The target is the formate hydrogenlyase regulatory protein HycA from Enterobacterales.

Target sequence: MSTINEVTSQADYIAAQRSRLSAQWQAYHRTLINGITHSKIIHNHELICGHNHDARFLLFDHFMIRIQLNDDFYSRDICYCINVATPDQAERLLPFAHATLDENGTIDGSVNNRDTQAVTEHYLMKISVIYQCLFNSMHDNHSAHKELEKIILNR

Starting binder, a 69-residue minibinder: GIYAEMNRQGVKFFYRGREYYFRAKDLKKKLEGDDSENGKIFRELLKEFLSEHDDEFFLSYLEYLVKNN

The predicted pose of the binder on its target:
């Protein structure tokens, strides 16, 4: 009897917390996509349509960026990934940044996941390393694909 | 299959190996029944995309582009 009640309570708690976190991810997802697509400060992003569970953008009509809640049973980790594969290779998504999402809808302990301006500015800070890498690779006449991979994997 | 990309400048469709681009400023006419071949193509691509995808954002952003252009 007490074991059955304990297991039932544990199951209810697990389901409730997963539902809360999922709802906060969905709110962030909507806010982020709205922020980027309406933004004057996020440059050279095209929304890749048809993805309700992650956010995908084509950067400079070339690099795919994917933003998702880490694919685990329960994870507060938002992963910012970039596909470093060339068109003739299998997709190779490398994480270049992370953020924490909590069940109350706070990003990195301070950003409200429903505040479009704050979420957009937070995103800009996360991707700034990508813009810097691409700029430097062109300036130094290096392969952008190799430089992205090098910087991301050597962190 | 069909897929789409979009931003403030417009909507791009990829269908059967071809790329179709529609500027945001032209979308209102195309949705309101533009009888040109370009307008008919747009509505066919839109119908195909919506039949294949359950995309929560696409229609609301398309409406935004129409309203703001």
């Amino acid at each position: 009897m007490s074991t059955i009640n304990e297991v039932t309570s544990q199951a209810d708690y697990i389901a409730a917390q997963r539902s809360r976190l999922s709802a906060q991810w969905q709110a962030y997802h909507r806010t982020l996509i709205n922020g980027i697509t309406h933004s004057k400060i996020i440059h050279n992003h095209e929304l890749i349509c048809g993805h309700n569970h992650d956010a995908r953008f084509l950067l400079f009509d070339h690099f795919m960026i994917r933003i998702q809640l880490n694919d685990d049973f329960y994870s507060r980790d938002i992963c910012y990934c970039i596909n470093v594969a060339t068109p003739d290779q299998a997709e190779r998504l490398l994480p270049f940044a992370h953020a924490t999402l909590d069940e109350n809808g706070t990003i990195d302990g301070s950003v409200n996941n429903r505040d479009t301006q704050a979420v957009t500015e937070h995103y800009l800070m996360k991707i700034s390393v990508i813009y810097q890498c691409l700029f430097n690779s062109m300036h130094d006449n290096h392969s952008a694909h190799k430089e992205l991979e090098k910087i991301i994997l050597n962190r | 299959g069909i897929y789409a990309e979009m931003n403030r400048q417009g909507v791009k469709f990829f269908y059967r190996g071809r790329e179709y681009y529609f500027r945001a400023k032209d979308l209102k006419k195309k949705l309101e029944g533009d009888d040109s071949e370009n307008g008919k193509i747009f509505r066919e691509l839109l119908k195909e995309f919506l039949s294949e995808h359950d995309d929560e954002f696409f229609l609301s952003y398309l409406e935004y582009l129409v309203k703001n252009n």

Nobody has measured how tightly any of these designs binds: the structures and the outcomes described here are all computed.

Step 1 makes two substitutions in the starting design, p.Ala4Gly + p.Phe57Val, and the pair is predicted to bind much more weakly, so the parent stays as it is. In the parent, the binder's Ala4 lies on strand 1, where its backbone hydrogen-bonds with the backbone of the target's Cys49 and its small side chain rests against the same residue. The binder's Phe57, on helix 3, covers the target's Ile33. The model gives no reliable placement for the variant, so the contacts cannot say which change matters more, or why.

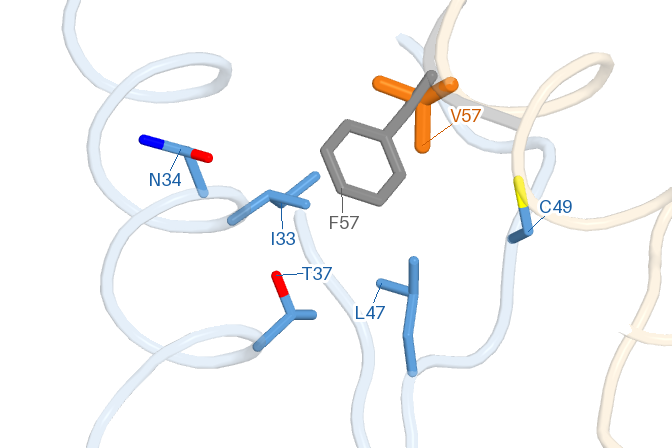
p.Phe57Val, with the target's Ile33, Asn34, Thr37, Leu47 and Cys49; here and in the other close-ups the old side chain is gray, the new one orange and the target blue. Only one of the repeated predictions is pictured each time, with dashes for its possible hydrogen bonds; the description keeps to bonds found in a majority of the models.

Step 2 turns to p.Lys12Ile + p.Tyr64Ser. Together they are predicted to be very harmful, and the parent is kept. The binder's Lys12, on strand 2, sits at the margin of the interface, only just within reach of the target's Glu46 and Asp61. Tyr64, on helix 3, lays its ring against the target's His38. The variant's own pose is too uncertain to read. One plausible reason is charge: isoleucine cannot offer the two acidic residues the positive partner that lysine does. The loss of the tyrosine ring may count as well.

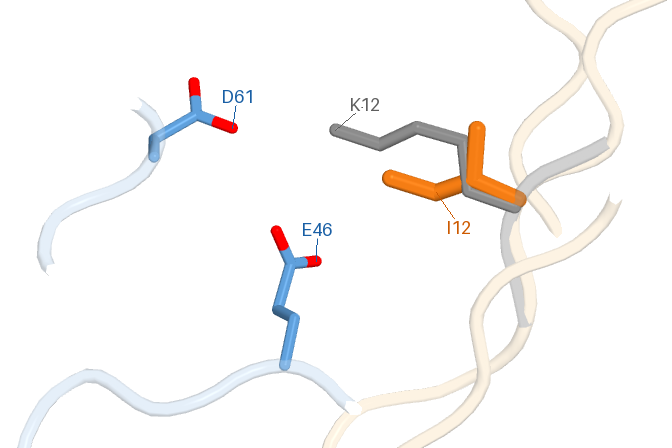
p.Lys12Ile laid onto the earlier design's pose, beside the target's Glu46 and Asp61.

In step 3 the substitutions are p.Asn7Ser + p.Phe57Lys, and this variant too is predicted to bind much more weakly than the parent, which carries on unchanged. Asn7, on the binder's strand 1, touches the target's Glu46, while Phe57 again covers Ile33. No trustworthy pose emerges for the new pair. Lysine would bring a positive charge to a spot where phenylalanine met a greasy isoleucine, and that mismatch is a likely contributor, though serine at position 7 changed at the same time.

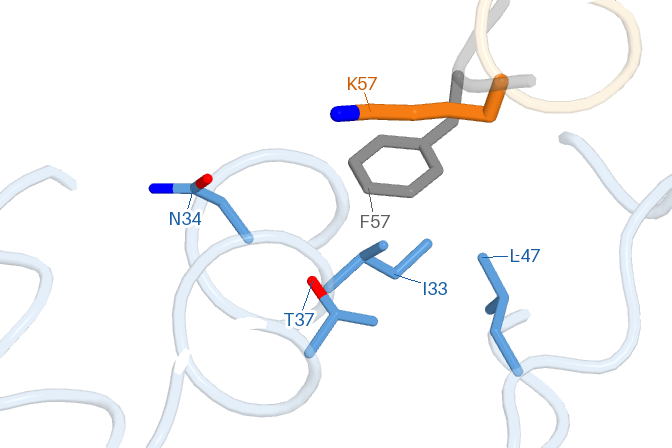
p.Phe57Lys, with the target's Ile33, Asn34, Thr37 and Leu47.

Step 4 combines p.Gly1Ser + p.Glu5Ile + p.Ser51Lys + p.Phe57Pro. The set is predicted to be harmful, though less so than the earlier ones, and is not carried forward. Positions 1 and 51 have no steady contact with the target before or after. Glu5, on strand 1, holds its negative charge close to the target's Glu46 and Asp61 while touching Ile48; isoleucine removes that charge and leans on Glu46 instead. Proline at 57 still meets Ile33, and the binder's His53 gains contact with the target's Gly50. These contacts do not explain the weaker prediction.

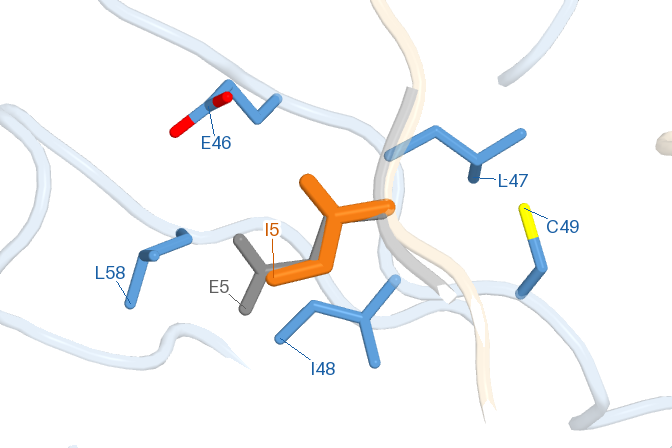
p.Glu5Ile, with the target's Glu46, Leu47, Ile48, Cys49 and Leu58.

Step 5 pairs p.Lys12Ser + p.Phe57Gln. The prediction is much weaker binding, so the parent remains the starting design. Lys12 is again the marginal lysine near the target's Glu46 and Asp61, and Phe57 the ring over Ile33. The variant has no dependable pose. Both changes could plausibly hurt: serine gives up the positive charge near two acids, and glutamine puts a polar group opposite a nonpolar side chain. The two cannot be separated here.

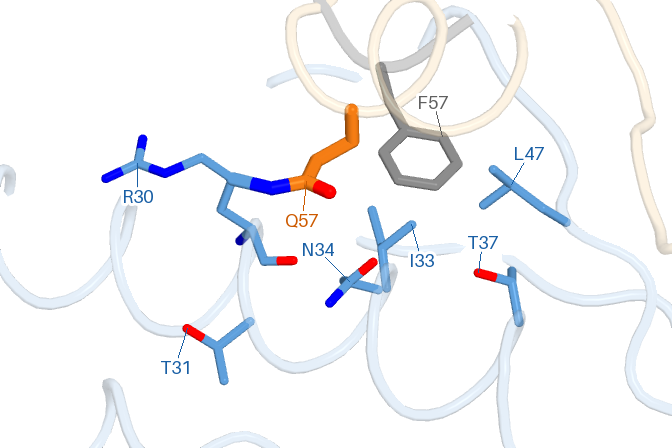
p.Phe57Gln, with the target's Arg30, Thr31, Ile33, Asn34, Thr37 and Leu47.

Step 6 brings p.Glu5Ile back, this time as p.Glu5Ile + p.His53Tyr. The double variant is predicted to bind more tightly and becomes the new parent. At position 5, a glutamate facing the target's Glu46 and Asp61 gives way to an isoleucine that rests on Glu46 and Ile48. At position 53, in a loop, a histidine only grazing the target's Gly50 becomes a tyrosine with firm contact there. Relief of the repulsion between like charges is a likely reason, but the larger tyrosine may share the credit.

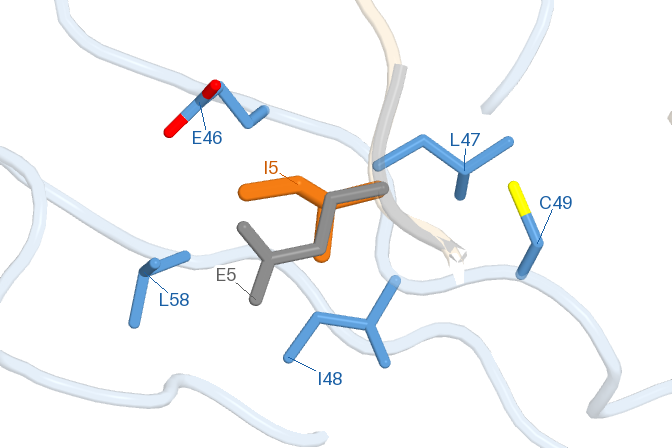
p.Glu5Ile, with the target's Glu46, Leu47, Ile48, Cys49 and Leu58.

Step 7 gathers p.Asp54Glu + p.Asp55Asn + p.Phe57Met + p.Tyr64Phe on that parent. It is predicted to be very harmful and is dropped. Asp54 and Asp55 share a loop: the backbone of the first hydrogen-bonds to the target's Asn52, and the side chain of the second to the backbone of Gly50. Glu54 loses its contact, whereas Asn55 keeps its own. Met57 moves from a patch of Ile33, Asn34, Thr37 and Leu47 to Arg30 and Ile33, Phe64 stays on His38, and the unchanged Asn7 gains a hydrogen bond to Glu46. The lost bond to Asn52 may weigh most.

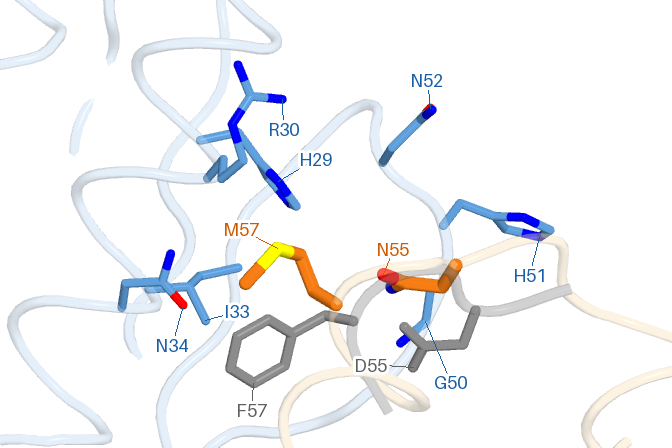
p.Phe57Met and p.Asp55Asn, with the target's His29, Arg30, Ile33, Asn34, Gly50, His51 and Asn52.

Step 8 changes two aromatic residues of helix 3, p.Phe57Tyr + p.Tyr61Met, and is predicted to bind more weakly; the parent is retained. Tyr57 leaves Ile33 and its neighbors for the target's His29 and Arg30. The side chain of Tyr61 had hydrogen-bonded to the backbone of Thr37; methionine cannot do so, though it touches Ile33, Asn34, Thr37 and His38. Arg8 gains a backbone-to-backbone hydrogen bond with Thr37, which evidently does not make up the difference. The loss of tyrosine's polar group at 61 is one likely reason.

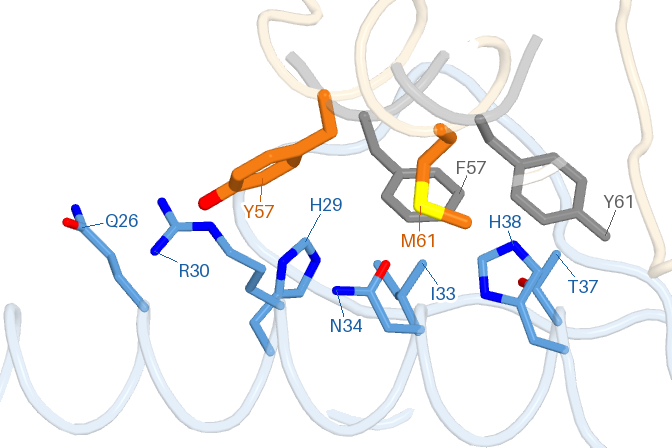
p.Phe57Tyr and p.Tyr61Met, with the target's Gln26, His29, Arg30, Ile33, Asn34, Thr37 and His38.

Step 9 alters two loop positions, p.Arg8Trp + p.Asp55Pro. Predicted binding falls sharply, and the parent stands. The side chain of Arg8 hydrogen-bonds to the backbone of the target's His38 and touches Lys40; tryptophan covers His38, Ser39 and Lys40 and bonds through its backbone to Thr37. Pro55 loses all steady contact with Gly50. The whole binder shifts: Asp54 no longer bonds to Asn52, and Phe57 slides off Ile33 and Thr37 onto His29 and Asn52. Proline has no side-chain group to replace aspartate's hydrogen bond, which probably matters.

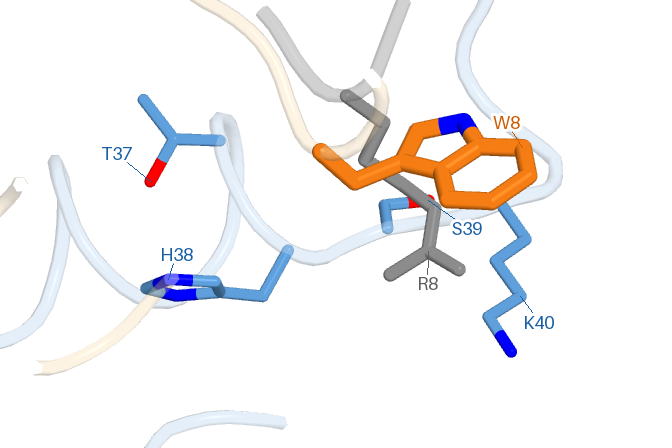
p.Arg8Trp, with the target's Thr37, His38, Ser39 and Lys40.

Step 10 introduces p.Asn7Ser + p.Arg8Asn + p.Phe49Val + p.Phe57Thr, a set predicted to be very harmful and not kept. Ser7 still touches the target's Glu46, but Asn8 only skims Thr37, having lost the hydrogen bond to His38. Phe49, on helix 2, had covered Cys49; valine has no steady contact. Thr57 retains only Ile33 from a wider patch. Tyr53 now reaches Cys49, and Tyr61 trades His38 for Leu47. Smaller side chains at 8 and 49 simply reach less of the target, a likely part of the loss.

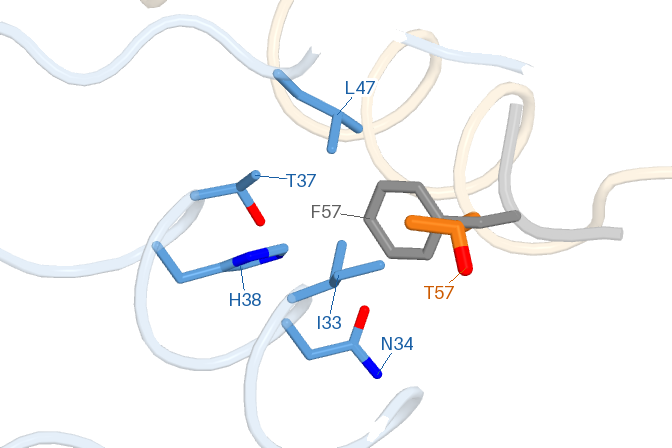
p.Phe57Thr, with the target's Ile33, Asn34, Thr37, His38 and Leu47.

Step 11 returns to the acidic loop with p.Asp54Glu + p.Asp55Val. The pair is predicted to bind much more weakly, leaving the parent in place. What is at stake is the backbone bond from Asp54 to the target's Asn52 and the side-chain bond from Asp55 to the backbone of Gly50. The variant's pose cannot be trusted, so its contacts stay unknown. Still, valine is nonpolar and cannot form the bond that Asp55 makes, which is a reasonable suspicion for the drop.

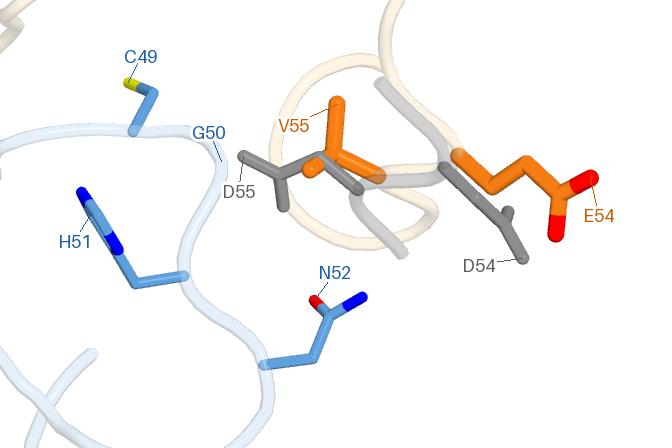
p.Asp55Val and p.Asp54Glu, with the target's Cys49, Gly50, His51 and Asn52.

Step 12 tries p.Glu56Asn + p.Phe57Met, and is predicted to be harmless: binding is about the same, so the parent is not replaced. Glu56, at the start of helix 3, makes only faint contact with the target's Arg30 and Asn52, and asparagine makes none that lasts. Met57 sits on Arg30 and Ile33, as it did in step 7. Methionine is, like phenylalanine, large and nonpolar, which probably lets it stand in at this spot. It also makes p.Phe57Met a less likely culprit in step 7.

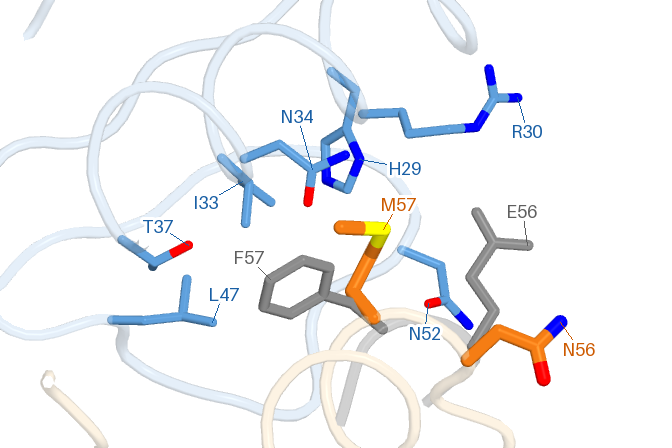
p.Phe57Met and p.Glu56Asn, with the target's His29, Arg30, Ile33, Asn34, Thr37, Leu47 and Asn52.

Step 13 joins p.Asn7Gln + p.Phe57Val. Much weaker binding is predicted, and the parent continues. Gln7 gains a hydrogen bond to the target's Glu46, a local improvement that does not rescue the design. Val57 keeps Ile33 but not Asn34, Thr37 or Leu47. Farther away, Ala4 loses its packing against Cys49, Asp54 its backbone bond to Asn52, and Asp55 its bond to Gly50, while Phe49 and Tyr53 pick up contacts with Gly50. The lost hydrogen bonds fit the outcome, but the contacts do not show why they break.

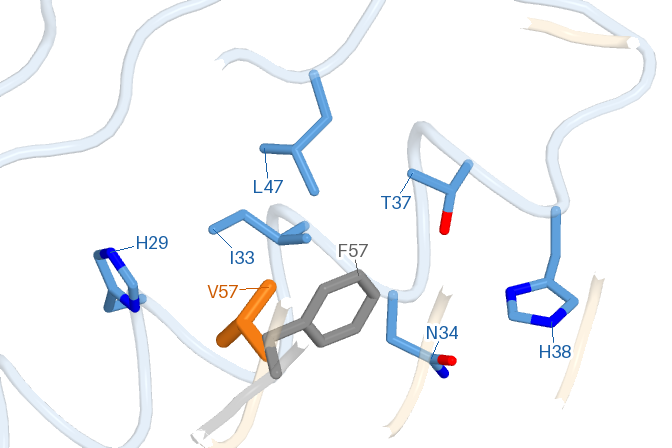
p.Phe57Val, with the target's His29, Ile33, Asn34, Thr37, His38 and Leu47.

Step 14 places p.Glu56Gln + p.Ser60Asp on helix 3. This variant is predicted to bind more tightly and becomes the parent. Gln56 still makes only light contact with the target's Arg30. Ser60 had no steady partner, whereas Asp60 forms a salt bridge with Arg30. The pairing of opposite charges is the likeliest source of the gain, although the change at 56 came with it.

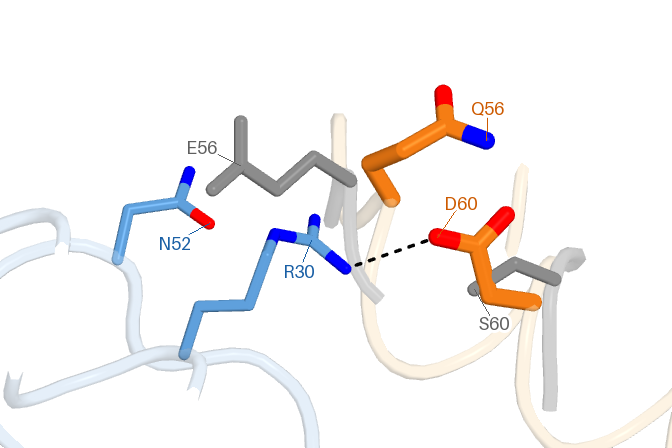
p.Glu56Gln and p.Ser60Asp, with the target's Arg30 and Asn52.

Step 15 carries four substitutions, p.Arg8Lys + p.Lys30Tyr + p.Phe57Ala + p.Phe58Leu. The combination is predicted to be helpful and is carried forward as the parent. Lys8 bonds to the backbone of the target's Ser39 instead of His38, and no longer crowds the positively charged Lys40. Residue 30, on helix 1, has no steady contact either way. Ala57 keeps only Ile33, having given up His29 and Arg30, while Leu58 stays on Cys49. Elsewhere Asn7 bonds to Glu46, Asp60 adds a hydrogen bond to Asn34, and Gln56 settles on Arg30; against that, Ile5 leaves Ile48, Asp55 loses its packing on Gly50, and Tyr61 loses its bond to Thr37. With gains and losses mixed, no single change earns the credit.

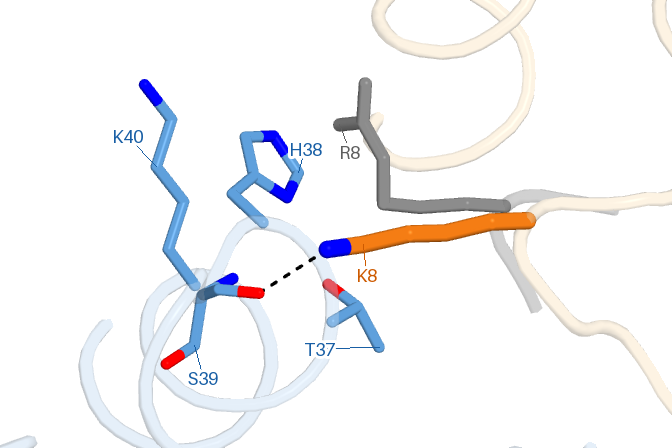
p.Arg8Lys, with the target's Thr37, His38, Ser39 and Lys40.

Step 16 tests p.Lys8Arg + p.Tyr53Asn + p.Gln56Arg + p.Leu58Ile. It is predicted to bind more weakly, and the parent holds. Arg8 keeps the bond to the backbone of Ser39, Asn53 still touches Gly50, Ile58 still covers Cys49, and Asp55 regains its packing on Gly50. The visible problem is Arg56, which brings a positive charge up to the target's Arg30. That repulsion probably contributes.

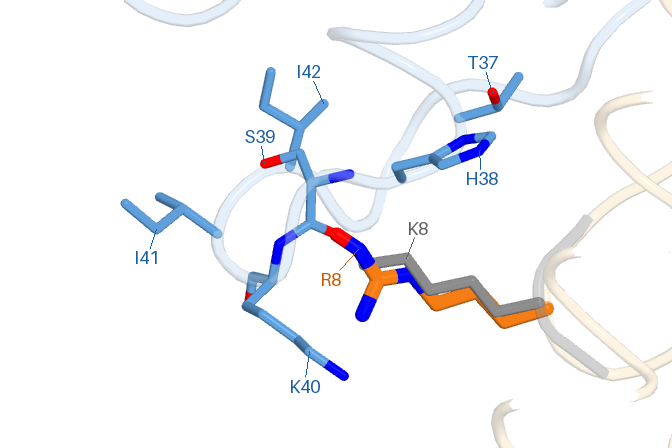
p.Lys8Arg, with the target's Thr37, His38, Ser39, Lys40, Ile41 and Ile42.

Step 17 puts glutamate back on strand 1, as p.Ile5Glu + p.Tyr64Met. The pair is predicted to be very harmful and goes no further. Glu5 again faces the target's Glu46 and Asp61 with a matching negative charge, while Met64 still touches His38. Asn7 loses its bond to Glu46, Asp60 its bond to Asn34, and Gln56 its hold on Arg30; Met6, Asp55 and Tyr61 gain packing on Leu47, Gly50 and His38. Renewed charge repulsion is a likely reason, in line with step 6, but the lost tyrosine may add to it.

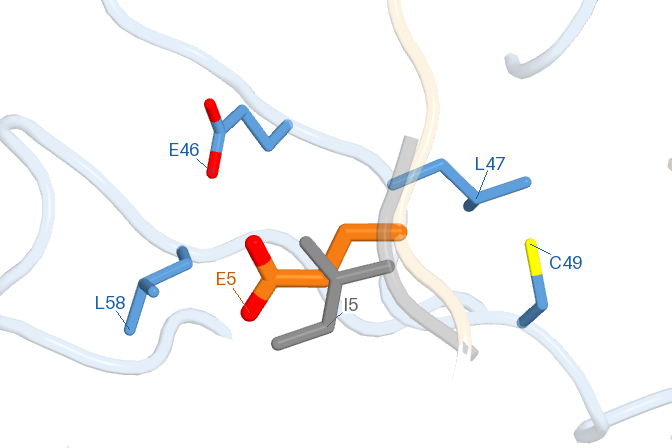
p.Ile5Glu, with the target's Glu46, Leu47, Cys49 and Leu58.

Step 18 applies p.Phe49Trp + p.Tyr53Phe + p.Gln56Met + p.Ala57Tyr, and predicted binding is much weaker; the parent survives. Trp49 covers Cys49 and Gly50, but Phe53 only brushes Gly50 and Met56 lets go of Arg30. Tyr57 sits on His29 and Asn52 and, as in step 8, no longer on Ile33. Tyr3 and Ile5 gain Ile48, and Met6 gains Leu47, yet Asn7 and Asp60 lose their hydrogen bonds to Glu46 and Asn34. The bulk of tyrosine at 57 may be part of the trouble.

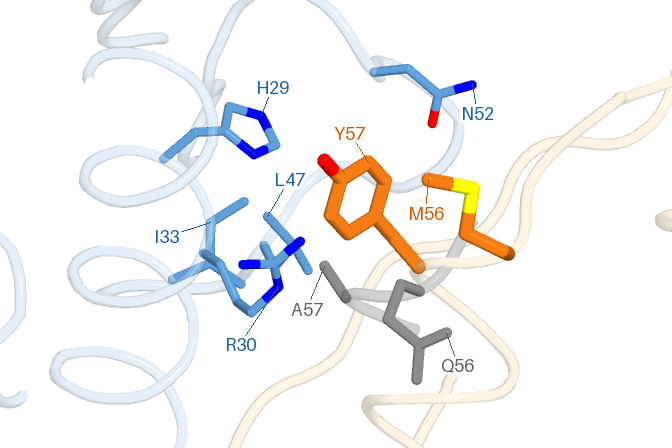
p.Ala57Tyr and p.Gln56Met, with the target's His29, Arg30, Ile33, Leu47 and Asn52.

Step 19 exchanges two nonpolar residues for others, p.Phe49Met + p.Ala57Val. It is predicted to be very harmful, and the parent is unchanged. Met49 still rests on Cys49 and Val57 on Ile33, so the direct contacts look sound. The losses lie elsewhere: Ala4 no longer packs on Cys49, Asp54 loses its backbone bond to Asn52, and Gln56 leaves Arg30, while Tyr53 gains His51. Why such modest changes should do this is not evident from the contacts.

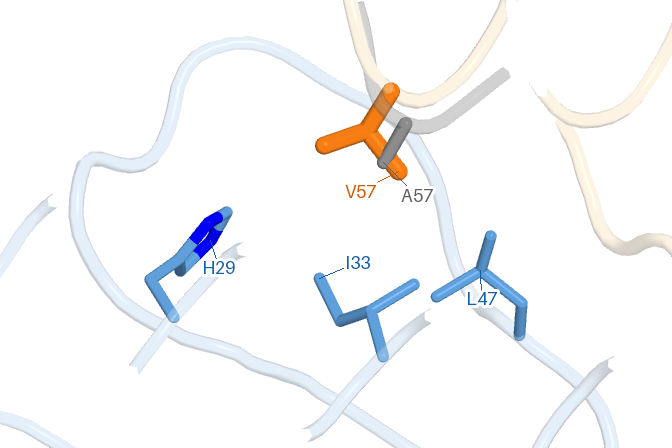
p.Ala57Val, with the target's His29, Ile33 and Leu47.

The best design overall is therefore the parent set in step 15, which is predicted to bind far more tightly than the starting design. It carries p.Glu5Ile, p.Arg8Lys, p.Lys30Tyr, p.His53Tyr, p.Glu56Gln, p.Phe57Ala, p.Phe58Leu and p.Ser60Asp.

Final design: GIYAIMNKQGVKFFYRGREYYFRAKDLKKYLEGDDSENGKIFRELLKEFLSEYDDQALLDYLEYLVKNN

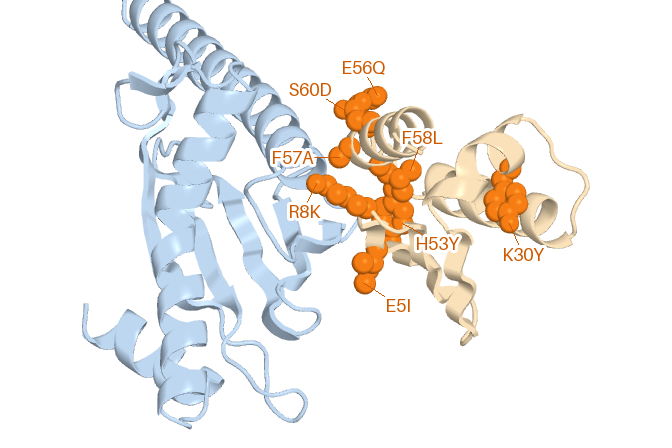
The whole final complex, target pale blue and binder pale orange, with the side chains that differ from the start as orange spheres.

What does this target want from a binder? On strand 1, the predictions favor an uncharged, nonpolar residue at position 5, beside the target's Glu46 and Asp61, and asparagine at 7; glutamate at 5 is best avoided. The backbones of Ala4 and Met6 pair with Cys49 and Leu47. At position 8, lysine bonding to the backbone of Ser39 belongs to the best design, while tryptophan and asparagine appear only in much weaker variants.

In the loop, the predictions favor keeping Asp54 and Asp55, which bond to Asn52 and Gly50; every variant that alters either one is much weaker, always alongside other changes. Tyrosine at 53 suits Gly50, and phenylalanine at 49 covers Cys49 in the best design.

On helix 3, an acid at 60 answers the target's Arg30, with an uncharged glutamine at 56 and no added positive charge there. Position 57 faces Ile33 and is the most delicate: alanine is in the best design and methionine is tolerated once, but valine, threonine, lysine, glutamine, proline and tyrosine all occur in weaker variants. Leucine at 58 covers Cys49, and the tyrosines at 61 and 64, near Thr37 and His38, are best kept. Since most substitutions were tested in company, these preferences are leads to test one at a time, not settled rules.